The target is a bacterial SnoaL-like domain-containing protein. Its binding site is formed mainly by two helical stretches, rich in alanine and other nonpolar residues, with a phenylalanine contributed by a strand.

Target sequence: MLPPGGKESAVTILDRYNEYADAFEESYEDDDWSRIEPYFTEDAVYEGDPDAEGRDAVLAKLKAGVDAFDRRMDSRTPDFETPTVDGDTLKMKWTVTYTKEGCPSLVISGVEIALFEGDRIKRLRDDFDPEAQKAMGEWMAQHASALQG

Starting minibinder, 92 residues: GAPVRAKAILRILRRAARRFIRNLNGDDDDEDDEEEEEEEEEAGGKTGGAAWFFRFSLRHVLDEAAENGEDEEALAEAAQDVSRQFRATYQQ

The site spans target A60 to R72 and Q133 to Q148, together with F128, and the binder meets it with its second and third helices. All structures here are model-generated, and the effects on binding are predicted from them, not measured.

## Variant 1: T89V/Q92N

Binder T89, in helix 3, hydrogen-bonds to the backbone of target A144 and touches A144, L147 and Q148, while loop residue Q92 has no regular partner. By the model, the variant is about as likely to bind as the start, so it is set aside. V89 retains A144 and L147 and bonds through its backbone to target R72, perhaps an even trade.

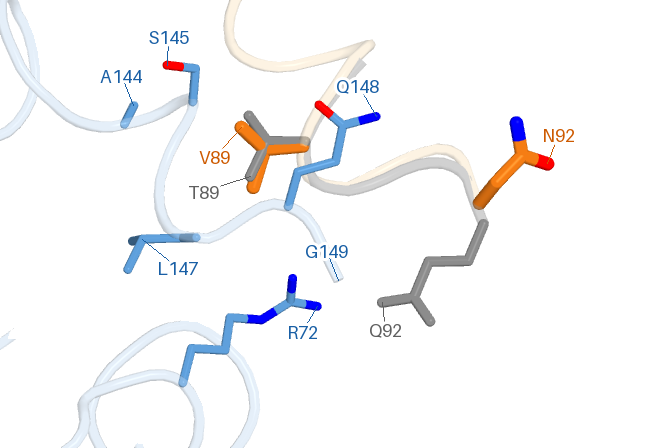
T89V/Q92N near target R72, A144, L147 and Q148, with old side chains gray, new ones orange and target residues blue. Dashes in these pictures mark polar contacts in a single prediction; the description keeps to bonds found in a majority of the models.

## Variant 2: F53P/H60L

In binder helix 2, F53 sits against target A68, F69, M136 and M140, and H60 against G137 and E138. The model finds this pair far less likely to bind, and it is dropped. No reliable pose emerges. Proline probably disrupts the helix while removing a well-placed ring, though H60L may share the blame.

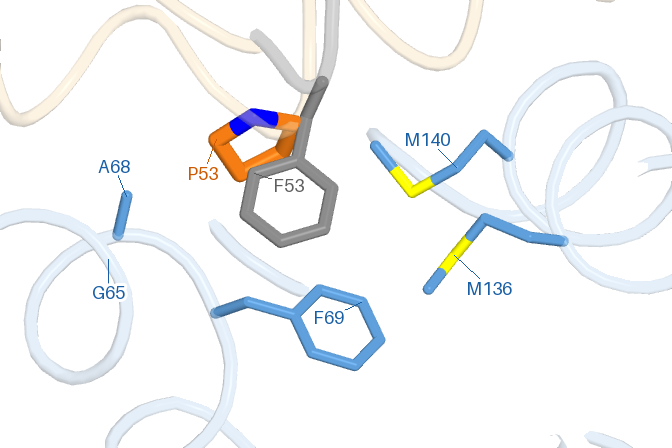
F53P beside target A68, F69, M136 and M140.

## Variant 3: H60W

Here only the histidine over target G137 and E138 changes. Binding is predicted to be more likely, and this becomes the working design. W60 keeps both neighbours and reaches target K134 and A141. Glycine leaves a hollow on a helix surface, which the broad indole plausibly covers better.

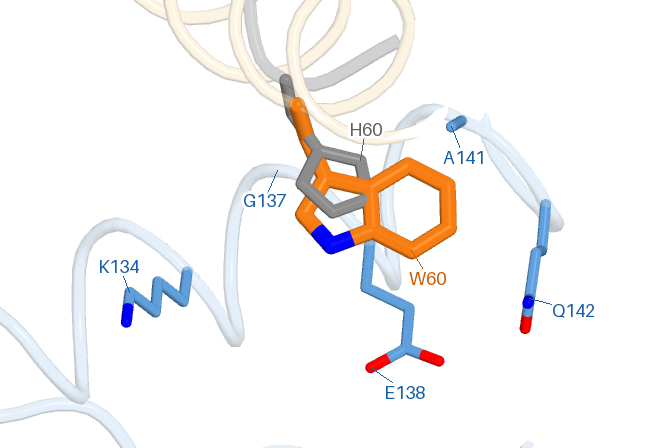
H60W against target K134, G137, E138 and A141.

## Variant 4: A43D/R55Q

Binder A43, in a loop, currently has no lasting contact, whereas R55 in helix 2 forms a salt bridge with target D49 and bonds to its backbone. The predicted chance of binding hardly moves, and neither mutation is kept. D43 stays free, and Q55 preserves only the hydrogen bond, suggesting that the salt bridge adds little.

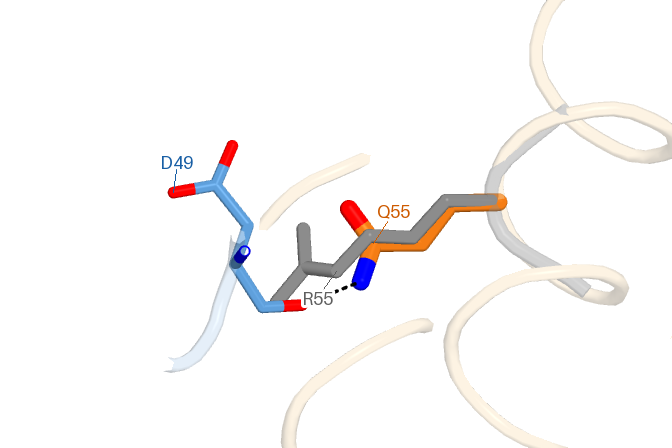
R55Q next to target D49.

## Variant 5: F56L

The ring of F56, in binder helix 2, meets target F128, Q133 and M136. With leucine, the design is more likely to bind by the model, and the mutation is carried forward. L56 retains only M136, so the contacts do not explain the gain. A smaller side chain may let the helix settle more comfortably.

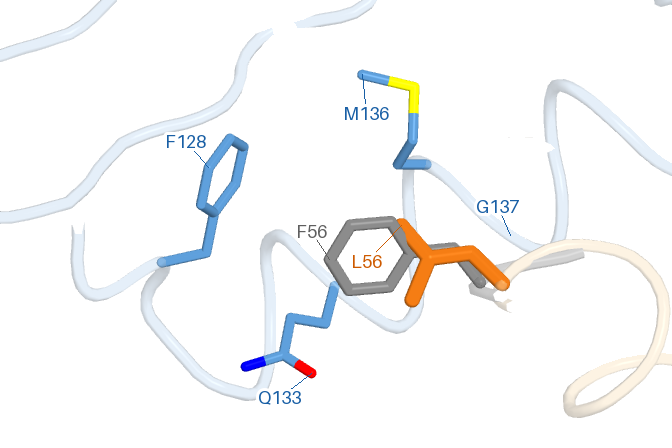
F56L among target F128, Q133 and M136.

## Variant 6: E41K

This mutation reverses a charge in the binder's acidic loop, where E41 holds no persistent target contact. The model rates binding about equally likely, and the working design stands. K41 finds no partner either, which probably explains the indifference.

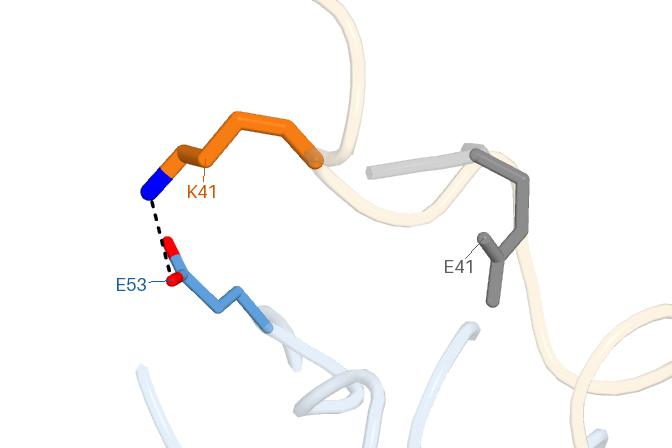
E41K and target E53, with the old binder superimposed on the new pose.

## Variant 7: Q85Y/A88S

In binder helix 3, Q85 grazes target M140, A141, A144 and S145, and the backbone of A88 bonds to target Q148. The variant comes out far less likely to bind in the model and is discarded. It cannot be placed with confidence. Tyrosine may be too bulky so near the target helix, but neither mutation is tested alone.

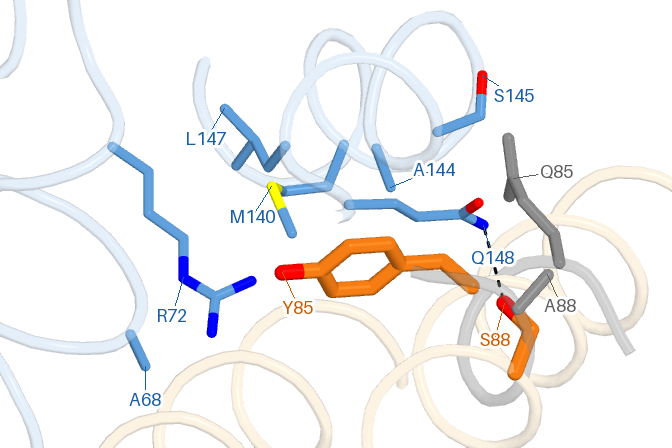
Q85Y/A88S near target M140, A144, S145 and Q148.

## Variant 8: F53W/L56Y

Binder F53 occupies the patch of target A68, F69, M136 and M140, and L56 also leans on M136. Enlarging both makes predicted binding less likely, so neither is retained. W53 loses target A68, although Y56 adds Q133 and binder W52 picks up M136. Crowding between the larger rings is a plausible cause.

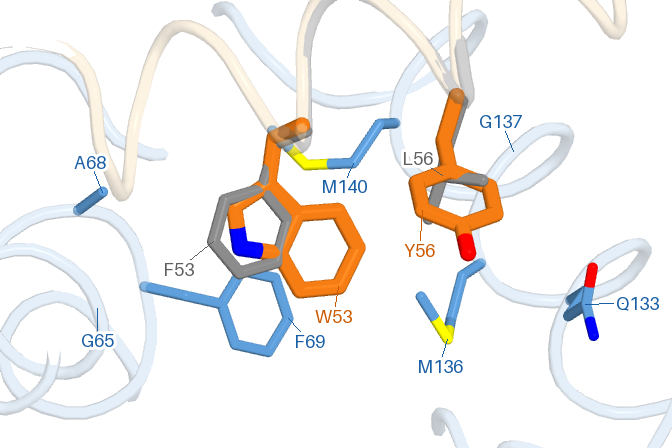
F53W/L56Y facing target A68, F69, Q133, M136 and M140.

## Variant 9: G49A/T89V

Binder G49, in helix 2, skims target A64, G65 and A68, while T89 bonds to the A144 backbone and touches L147 and Q148. The model judges the pair more likely to bind, and both join the working design. A49 rests on target A64, and V89 contacts A144, L147 and Q148, with a backbone bond to R72. Alanine may steady the helix and fill a small gap. T89V made little difference in variant 1, which points toward G49A without isolating it.

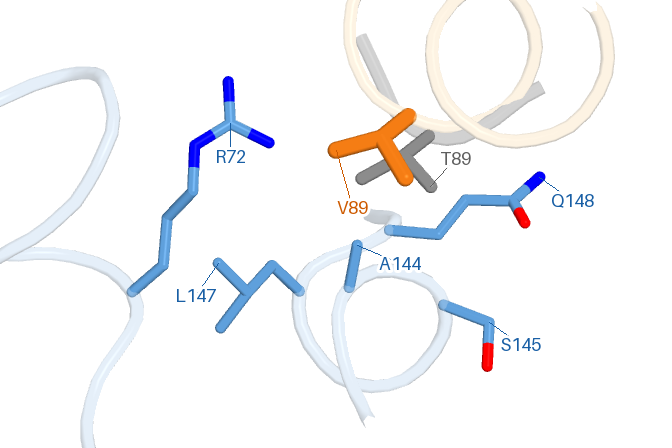
T89V beside target R72, A144, L147 and Q148.

## Variant 10: F53L

Leucine replaces the binder ring lying against target A68, F69, M136 and M140. Modelled binding is about as likely as before, and F53 stays. L53 reaches the same residues, so this patch seems to need a fitting hydrophobic group, not necessarily an aromatic one.

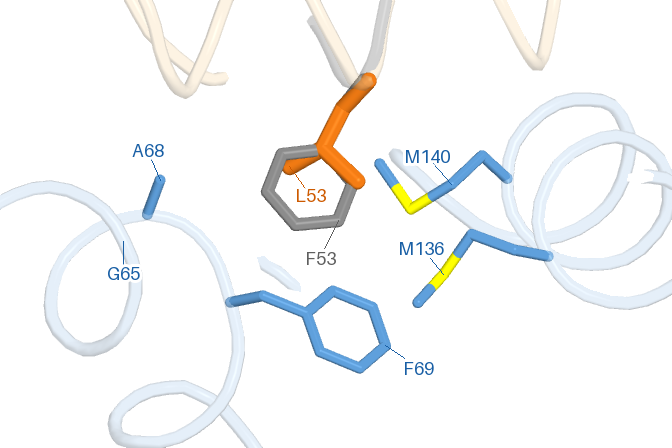
F53L against target A68, F69, M136 and M140.

## Variant 11: G45A/S57A

In binder helix 2, G45 brushes target A64, while S57 touches M140 and bonds to the backbone of A141. The alanine pair is predicted to be more likely to bind and is adopted. A45 now meets target A60, and A57 lies against M140 and A141 without the hydrogen bond. Greater helix propensity and a nonpolar match could both help, though the two mutations' shares are unknown.

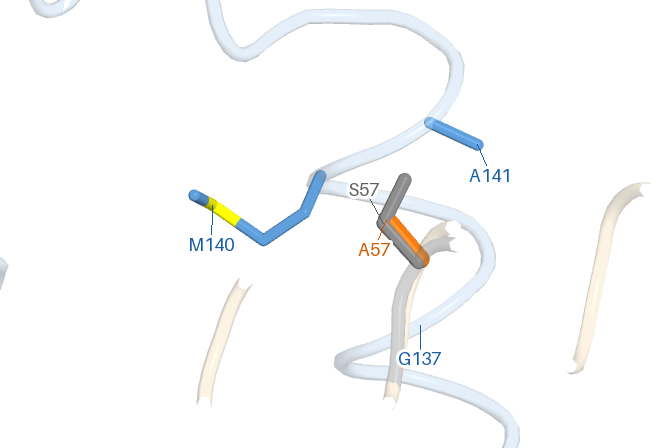
S57A near target G137, M140 and A141.

## Variant 12: E42A/F53L

Binder E42 is a loop residue with no stable partner, and F53 still covers target A68, F69, M136 and M140. The model sees no real change in the likelihood of binding, so both are left behind. A42 stays free and L53 keeps the patch. Elsewhere, binder R55 bonds to the target D49 backbone and L56 reaches Q133, while V89 loses its bond to R72, shifts that may cancel.

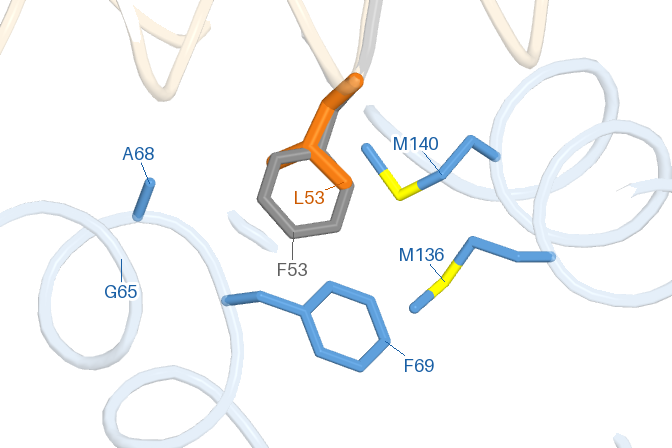
F53L with target G65, A68, F69, M136 and M140.

## Variant 13: E41I/K46N

Binder E41 remains unengaged, and K46 in helix 2 only just reaches target A64. The computed prospect of binding stays level, leaving the working design unchanged. I41 gains no partner and N46 is equally marginal, so both positions appear peripheral.

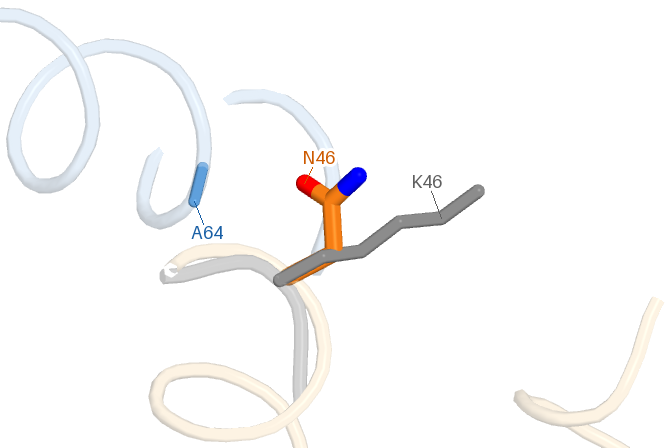
K46N beside target A64.

## Variant 14: W52I/Y90R

Binder W52, in helix 2, lies against target F128. Y90, in helix 3, touches target A68, R72 and M140 and bonds to the A68 backbone. Replacing both leaves the design far less likely to bind, by the model, and the variant is rejected. No dependable pose is found. Isoleucine may fall short of F128, and arginine may repel target R72; either could account for the loss.

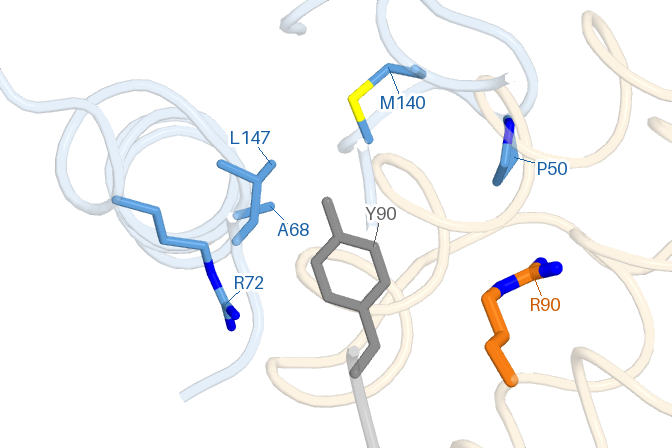
Y90R near target A68, R72 and M140, with the variant superimposed on the earlier design's pose.

## Variant 15: R55Q

In the working design, R55 no longer holds target D49 consistently. Glutamine makes binding neither more nor less likely in the model, and arginine remains. Q55 has no regular contact either, supporting the idea that this pairing is dispensable.

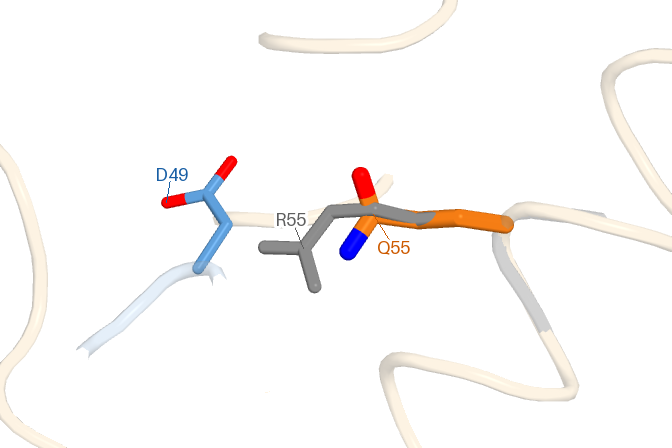
R55Q near target D49.

## Variant 16: A88G

Binder A88 hydrogen-bonds through its backbone to target Q148. Without the methyl group, predicted binding is about as likely, and the mutation is not taken up. G88 makes the same bond, presumably because it requires no side chain.

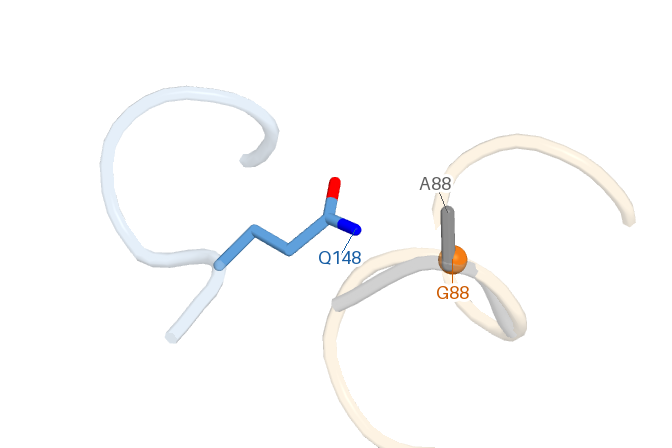
A88G next to target Q148.

## What the target wants

The best design is variant 11, carrying G45A/G49A/F56L/S57A/H60W/T89V. By the model, it is far more likely to bind than the start, and its interface is confidently predicted.

Final sequence: GAPVRAKAILRILRRAARRFIRNLNGDDDDEDDEEEEEEEEEAGAKTGAAAWFFRLALRWVLDEAAENGEDEEALAEAAQDVSRQFRAVYQQ

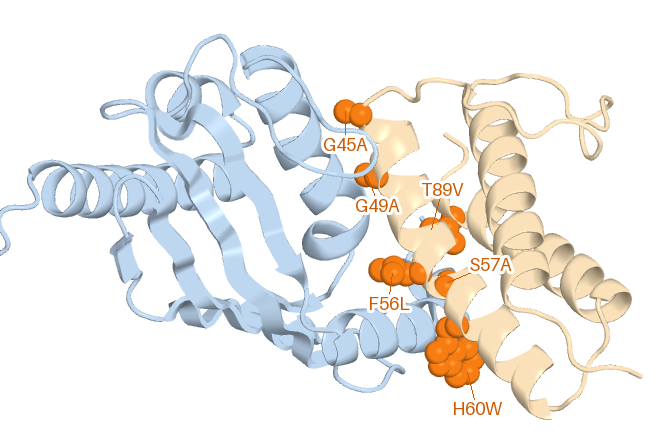
The final complex, with the target pale blue, the binder pale orange and side chains that differ from the start as orange spheres.

The predictions favor a largely nonpolar face with carefully matched side-chain sizes. On binder helix 2, that means alanines at 45, 49 and 57, close against the target helices, leucine at 56 on target M136, and tryptophan at 60 over target G137. Binder position 53 takes phenylalanine or leucine against target A68, F69, M136 and M140, while W52 covers target F128.

On binder helix 3, F86 (never varied) and Y90 meet target M140, with Y90 also bonding to the A68 backbone. Position 88 accepts alanine or glycine and 89 suits valine, their backbones bonding to target Q148 and R72 respectively.

Charge changes in the binder's loop or at 46 and 55 bring little predicted benefit. The warnings all come from paired mutations, but they argue against proline in helix 2, larger rings at 53 and 56 together, added bulk at 85 and 88, and replacing both W52 and Y90.